The surface covered by the binder lay mostly near the C-terminus of the target, a dinitrogenase iron-molybdenum cofactor biosynthesis protein from Calditrichota. It comprised a helix and its flanking loops, together with a strand and a loop from earlier in the chain. The binder was a nanobody (VHH) of 126 residues. All structures and binding effects were predicted by computer, and none was measured.

Target sequence: MKIAFSVYGNSWDEQVDIRFGRAKGFFVVDSDTEQTEYLDNRAHIDSKQNAGIETARMLVDHGIQVLITGKVGPKAGKILREADVRIFGGIGYESIREAYQMFKKGLLVEQKELL

Starting nanobody: DVQLVESGGGLVQAGGSLRLSCAASGFTFSRYSMYWGRQAPGKGREWVSGISSRGTNAAYASSVKGRFTISRDNAKNTLYLQMNNLKPEDTALYYCVKYDPPSGSNPNSPSFDEYWGQGTQVTVSS

This is the structural model for those sequences.
Amino acid sequence: MKIAFSVYGNSWDEQVDIRFGRAKGFFVVDSDTEQTEYLDNRAHIDSKQNAGIETARMLVDHGIQVLITGKVGPKAGKILREADVRIFGGIGYESIREAYQMFKKGLLVEQKELL
Amino acid sequence: DVQLVESGGGLVQAGGSLRLSCAASGFTFSRYSMYWGRQAPGKGREWVSGISSRGTNAAYASSVKGRFTISRDNAKNTLYLQMNNLKPEDTALYYCVKYDPPSGSNPNSPSFDEYWGQGTQVTVSS
């Protein structure tokens, strides 16, 4: 299962960034192999109207199944959910390493509705 | 060094209540999710509850859900467990638990060290 975290940098010890569409990048974990990769999002940060939509399309195209981030707006959320991407939040100051453990233990909050 | 000191255990009748506390030091408490674990006599360690660093999200083992409430006070560096409607099967040594990045192991993996406190005994009589 491919799990993406919105992040400030490419390390297990980096902090999760609660800004979905304006995060500098995404840390991706394959939960079956625990192999990781980093998706650069800086090209989308300056899109004033479409940053979240472009970010969502990038994640869908990469085969992301779970997204751990802050709130996702309704347009980006529709794209993600139509591709069966589950969205989780409730992160404070936790590192990616801690957020991954929190996900496995059910501590994260799933964003199920487009409001 | 990380120190986790549990208190508030004791002997209580079934149906009763106890409130456990864990005093934390040696790290920035408000930056970490925190957990309660327990070990009943002759059994392995069991996860009981967890709470996010800001205290906004909590999770519980199915055996305690609806009866136990985890909370934290980041100003006091203290973790709590309110235990209501206690049952004899809740008898255990209760531990405050913290995860930490592994020392001396692969920093590019999701593994971590577990810090368990000394524990506080909870005994529930029938």

Residues were numbered sequentially along each chain, without an antibody numbering scheme. Each trial introduced mutations into the working design, meaning the best nanobody up to that point.

## Trial 1: position 99

In the p.Tyr99Lys variant, predicted recognition of the target was poorer than in the starting design. The mutation exchanged an aromatic ring in CDR3 for a flexible, positively charged chain. Neither version could be placed reliably on the target, so no contact explained the loss.

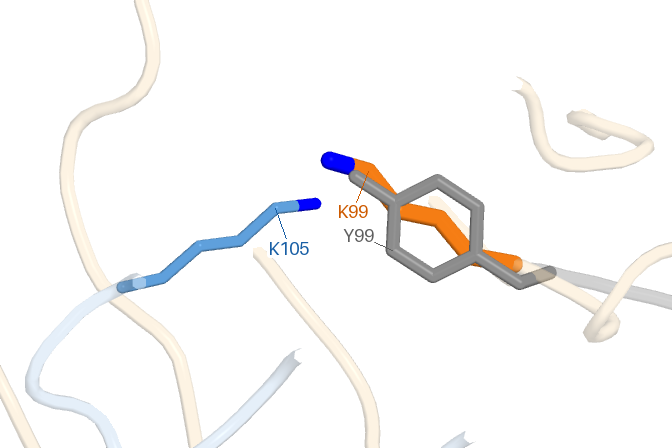
The p.Tyr99Lys site with target Lys105, the old binder overlaid on the new pose, showing the old side chain in gray, the new one in orange and the target residue in blue. Each close-up shows one of several predicted models, with close polar atoms joined by dashes; the description keeps to bonds found in a majority of the models.

## Trial 2: position 110

The mutation p.Pro110Tyr yielded a binder expected to grip the target less firmly than the working design. Proline restricts the backbone, whereas tyrosine frees it and adds bulk. With the binding mode uncertain before and after, the effect of this CDR3 change could not be traced to a contact.

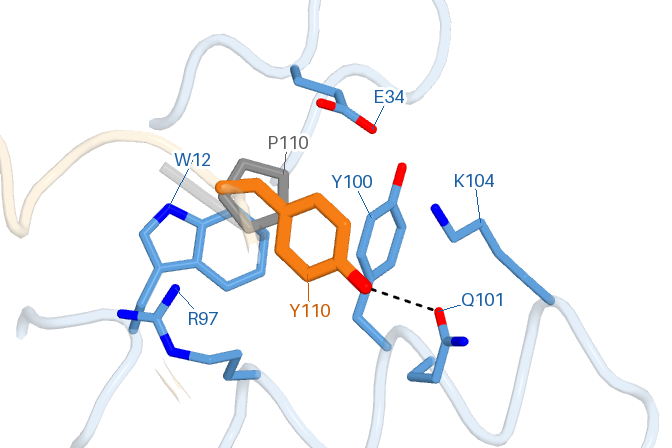
The p.Pro110Tyr site with target Trp12, Glu34, Arg97, Tyr100, Gln101 and Lys104.

## Trial 3: position 30

Modeling suggested that, upon p.Ser30Arg, the binder roughly retained its affinity. The original CDR1 serine had no dependable placement, and the arginine found no lasting partner on the target, which may be why its added charge mattered little. Serine was kept.

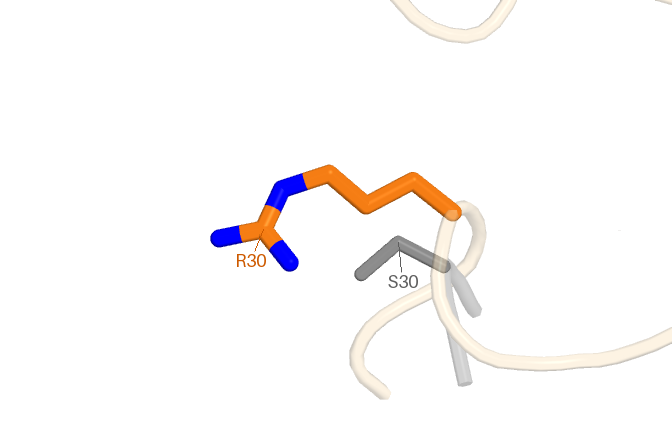
The p.Ser30Arg site, with no target residue near enough to be drawn.

## Trial 4: position 50

In the p.Gly50Ala variant, computed recognition was weaker than in the working design. Alanine added just a methyl group to CDR2, though even that can crowd a tight space. Neither complex was defined well enough to show whether this had happened.

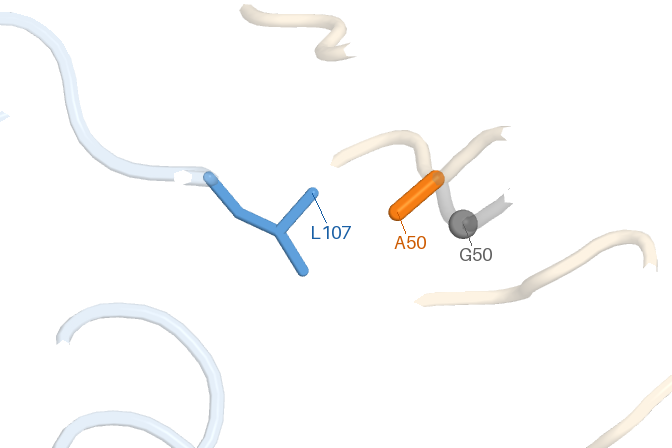
The p.Gly50Ala site with target Leu107.

## Trial 5: position 110

Introducing p.Pro110Trp gave a binder with a looser predicted grip than the working design. Like tyrosine, tryptophan replaced the compact CDR3 proline with a large aromatic group. The two results suggested a preference for proline over such rings, although no trustworthy contacts showed why.

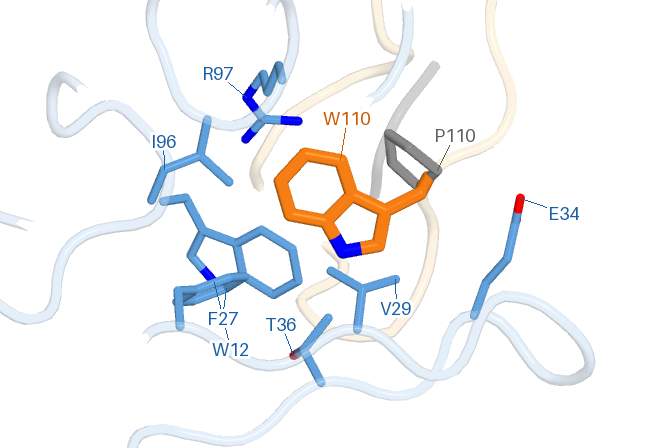
The p.Pro110Trp site with target residues including Trp12, Phe27, Glu34 and Arg97.

## Trial 6: position 53

Modeling indicated that, upon p.Ser53Tyr, the binder lost affinity. This CDR2 position kept a hydroxyl group, now carried on a much larger side chain. The nanobody's orientation on the target remained unresolved, as did the cause of the loss.

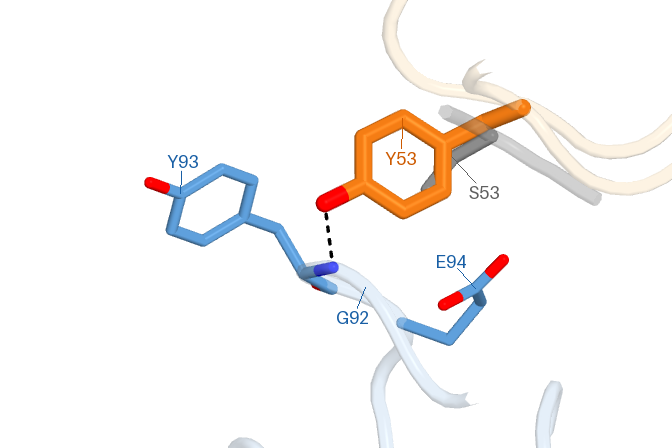
The p.Ser53Tyr site with target Gly92, Tyr93 and Glu94.

## Trial 7: position 59

The p.Ala59Phe variant was predicted to recognize the target less well than the working design. Phenylalanine enlarged the hydrophobic surface of CDR2, which generally helps only where the partner has room for it. No reliable complex was available to judge the fit.

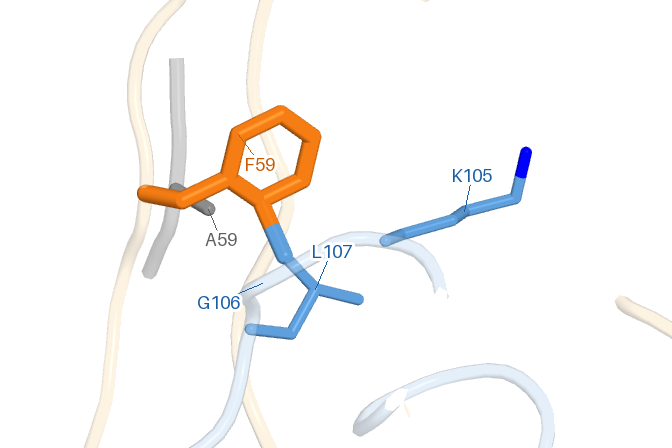
The p.Ala59Phe site with target Lys105, Gly106 and Leu107.

## Trial 8: positions 33, 53 and 57

The combination p.Ser33Asp + p.Ser53Val + p.Asn57Thr yielded a binder expected to hold the target less firmly. It put a negative charge in CDR1 and two beta-branched residues in CDR2. Their effects could not be separated, and the binding mode was still uncertain. The starting nanobody remained the working design.

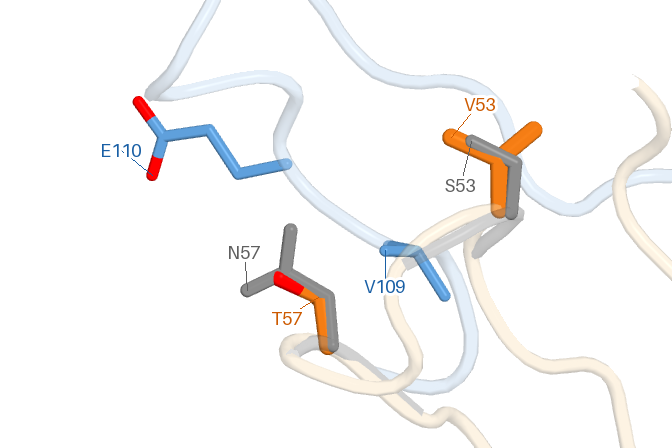
The p.Ser53Val and p.Asn57Thr sites with target Val109 and Glu110, the old binder overlaid on the new pose.

## Trial 9: positions 53, 99 and 107

Modeling suggested that, upon p.Ser53Ala + p.Tyr99Asp + p.Pro107Ser, the binder gained a great deal of affinity. Previously hard to place, it now adopted a defined position. In CDR3, Asp99 formed a salt bridge with target Lys105, while Ser107 only grazed target Trp12 and Arg97. In CDR2, the backbone of Ala53 hydrogen-bonded to target Glu94.

Charge complementarity was a plausible contributor, consistent with the poorer result for lysine at binder position 99. However, removing a proline could also have reshaped CDR3, and no variant isolated any of the three mutations. All were carried into the working design.

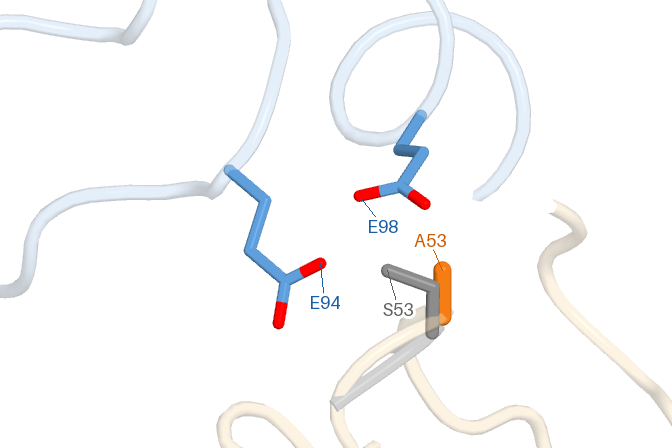
The p.Ser53Ala site with target Glu94 and Glu98, the old binder overlaid on the new pose.

## Trial 10: position 35

In the p.Tyr35Asn variant, predicted recognition was far poorer than in the working design. The CDR1 tyrosine had rested against target Met102, Lys105 and Leu107; with asparagine, the nanobody no longer had a clear placement. Methionine, leucine and the hydrocarbon stem of lysine offered a largely nonpolar patch, which a short polar amide probably could not cover. Tyrosine was retained.

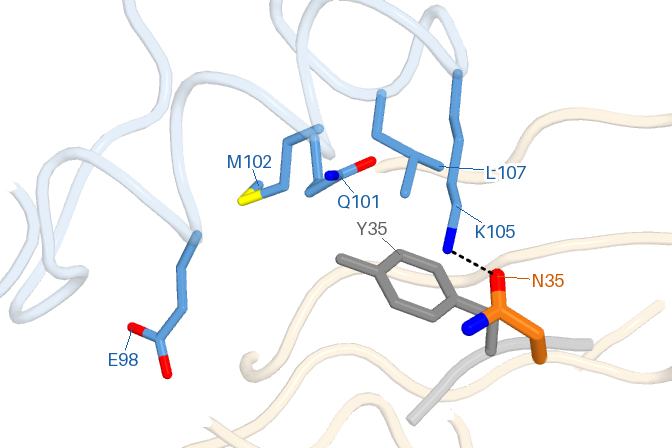
The p.Tyr35Asn site with target Glu98, Gln101, Met102, Lys105 and Leu107.

## Trial 11: position 110

Applied to the current working design, p.Pro110Tyr yielded a binder predicted to grip far less firmly. Binder Pro110 had nestled against target Trp12, Glu34 and Tyr100, with a backbone hydrogen bond to target Gln101. The tyrosine variant lacked a dependable binding mode. Excess bulk or lost loop rigidity could explain both this result and the earlier aromatic substitutions here, so proline appeared well suited to the site.

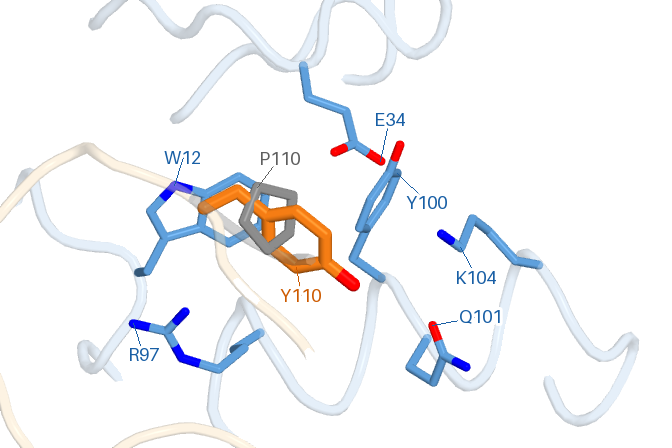
The p.Pro110Tyr site among target Trp12, Glu34, Arg97, Tyr100, Gln101 and Lys104.

## Trial 12: position 57

According to the modeling, the binder gained affinity upon p.Asn57Leu. The CDR2 asparagine had lain against target Ile91 and Tyr93 and hydrogen-bonded to the backbone of target Gly92. Leucine instead contacted target Ile91, Glu94 and Met102, and its backbone bonded to that glutamate.

Elsewhere, binder Ser52 lost its packing against target Glu94, as did binder Pro101 against target Arg97. A better hydrophobic match between leucine and the target's isoleucine and methionine probably outweighed these losses. Leu57 joined the working design.

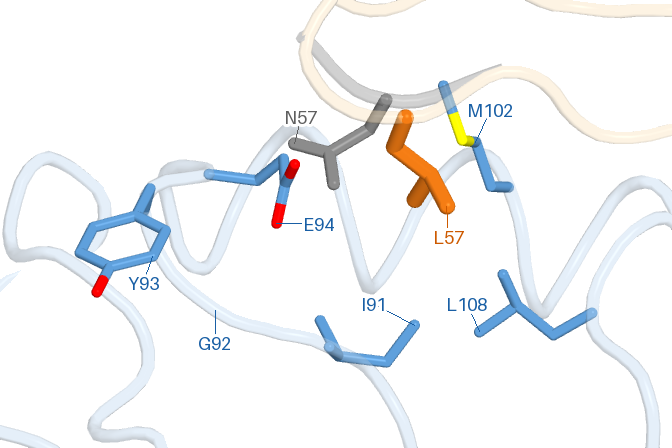
The p.Asn57Leu site with target Ile91, Gly92, Tyr93, Glu94, Met102 and Leu108.

## Trial 13: position 102

In the p.Pro102Glu variant, computed recognition was about equal to that of the working design. The CDR3 proline had only brushed target Arg97, and glutamate made no persistent contact despite being opposite in charge to that arginine. Backbone hydrogen bonds from binder Asn108 to target Trp12 and from binder Ser109 to target Arg97 disappeared without evident cost. A nearby opposite charge thus did not guarantee a salt bridge, and proline stayed.

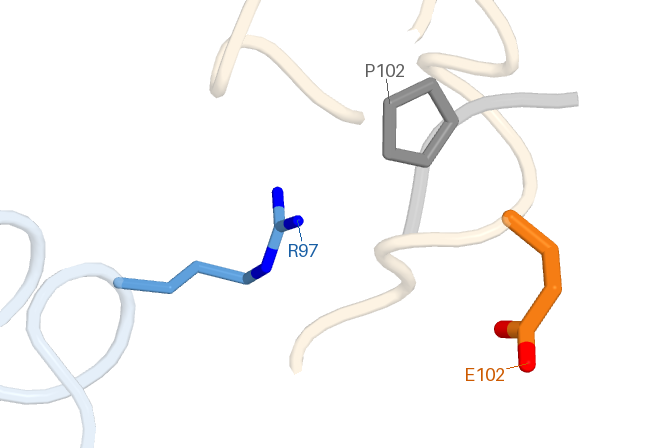
The p.Pro102Glu site with target Arg97.

## Trial 14: positions 51, 110 and 111

Together, p.Ile51Pro + p.Pro110Ser + p.Ser111Asp produced a binder with a much weaker predicted grip. In CDR2, Ile51 had lightly touched target Met102. In CDR3, Pro110 had engaged target Trp12, Glu34, Tyr100 and Gln101, and Ser111 had hydrogen-bonded to target Glu34.

The variant could not be positioned with confidence and was dropped. Aspartate may have repelled the target glutamate, serine may have given up proline's packing, or the new proline may have distorted CDR2. The trial could not distinguish these explanations.

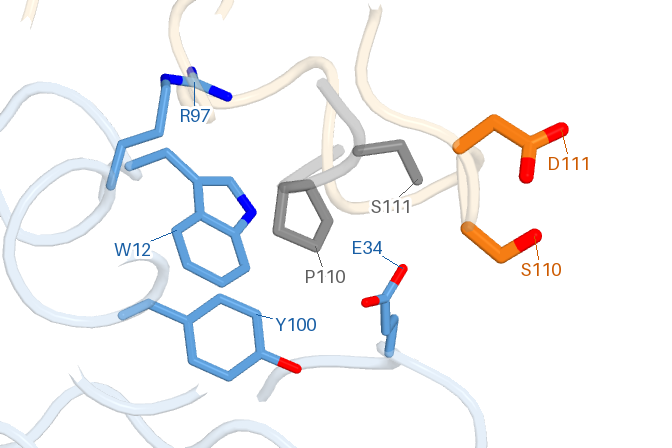
The p.Pro110Ser and p.Ser111Asp sites with target Trp12, Glu34, Arg97 and Tyr100, the variant overlaid on the earlier design's pose.

## Trial 15: position 52

Modeling suggested that p.Ser52Gly cost the binder affinity. The CDR2 serine had made glancing contact with target Glu94, Glu98 and Met102, and glycine still skimmed the latter two. So small a difference hardly explained the loss; greater loop flexibility was one possible cause. Serine was kept.

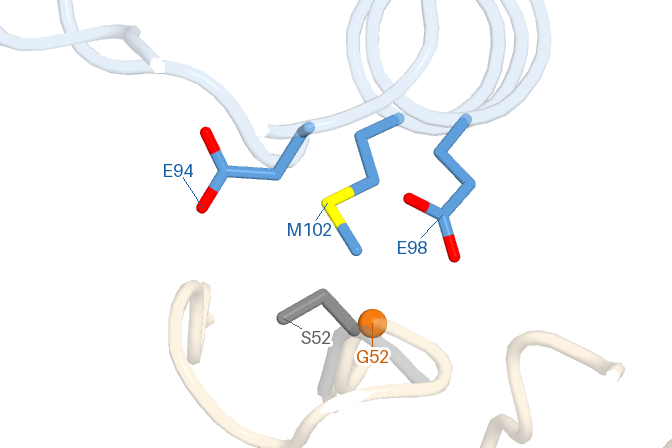
The p.Ser52Gly site with target Glu94, Glu98 and Met102.

## Trial 16: position 35

In the p.Tyr35Phe variant, predicted recognition was improved over the working design. Without its hydroxyl, the CDR1 ring still lay against target Met102, Lys105 and Leu107 and now also met target Gln101. Binder Pro101 regained its packing against target Arg97. In exchange, binder Leu57 lost its packing against target Met102, and binder Ser109 and Pro110 lost backbone hydrogen bonds to target Arg97 and Gln101, respectively.

Read alongside the asparagine variant, this suggested that the ring was the useful part of tyrosine and that the patch preferred it without a polar tip. Phe35 was carried forward.

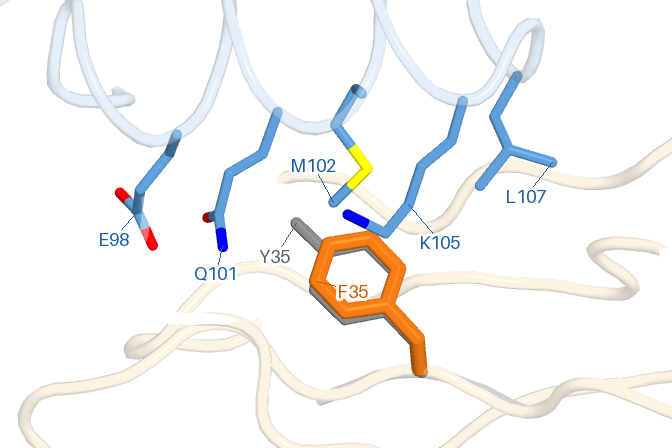
The p.Tyr35Phe site with target Glu98, Gln101, Met102, Lys105 and Leu107.

## Trial 17: positions 50, 59 and 101

The set p.Gly50Pro + p.Ala59Ser + p.Pro101Gly yielded a binder expected to grip far less firmly than the working design. In CDR2, Gly50 had grazed target Met102 and Leu107, and Ala59 had sat against that leucine. In CDR3, Pro101 had leaned on target Arg97 and Gln101. No reliable binding mode remained afterward. Backbone strain at position 50, polarity at 59 or lost packing and rigidity at 101 could each have contributed, and the set was discarded.

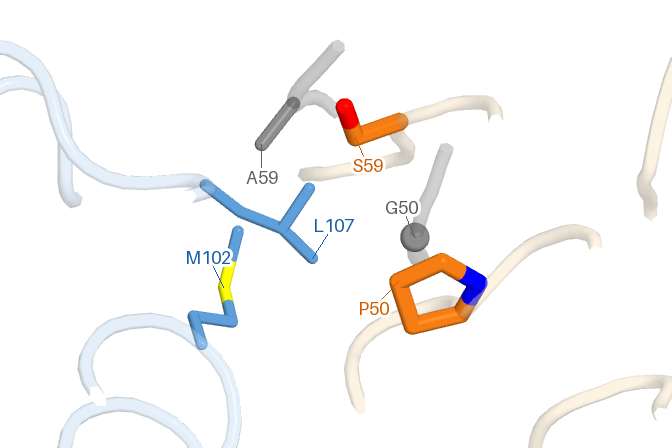
The p.Gly50Pro and p.Ala59Ser sites with target Met102 and Leu107.

## The resulting design

The best design overall carried p.Tyr35Phe + p.Ser53Ala + p.Asn57Leu + p.Tyr99Asp + p.Pro107Ser. It was predicted to bind far better than the starting nanobody, through a confidently modeled interface.

Final nanobody: DVQLVESGGGLVQAGGSLRLSCAASGFTFSRYSMFWGRQAPGKGREWVSGISARGTLAAYASSVKGRFTISRDNAKNTLYLQMNNLKPEDTALYYCVKDDPPSGSNSNSPSFDEYWGQGTQVTVSS

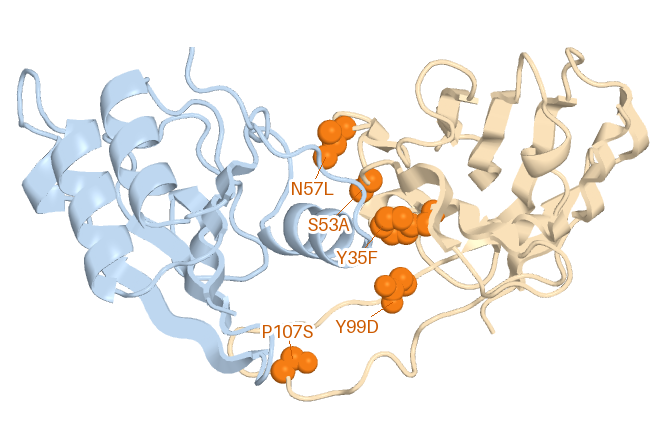
The whole final complex, with the target in pale blue, the binder in pale orange and the side chains that differ from the start as orange spheres.

## What the target asked of a binder

The predictions favored a hydrophobic core with polar contacts around it. At binder position 35 they favored an aromatic ring, preferably phenylalanine, over target Gln101, Met102, Lys105 and Leu107. Leucine suited position 57 beside target Ile91, and a small alanine suited position 59 against target Leu107. An acidic residue at position 99 paired with target Lys105, which also contacted framework Trp47, although the aspartate was never tested alone.

Around this core, binder Ser33 hydrogen-bonded to target Glu98 and Gln101. In CDR2, the Ala53 backbone now bonded to target Glu98, Arg54 to the backbone of target Tyr93, and Thr56 to target Glu94. In CDR3, Pro101 lay against target Arg97 and Gln101, while the backbones of Pro102, Gly104 and Ser105 bonded to target Arg97, Trp12 and Thr36, respectively. Most of these contacts were not probed individually.

Added charge at binder positions 30 and 102 brought no computed benefit. The predictions argued against a short polar residue at 35, glycine at 52 and a large aromatic in place of Pro110. On the less certain evidence of the starting nanobody, they also disfavored lysine at 99, alanine at 50 and bulky rings at 53 or 59.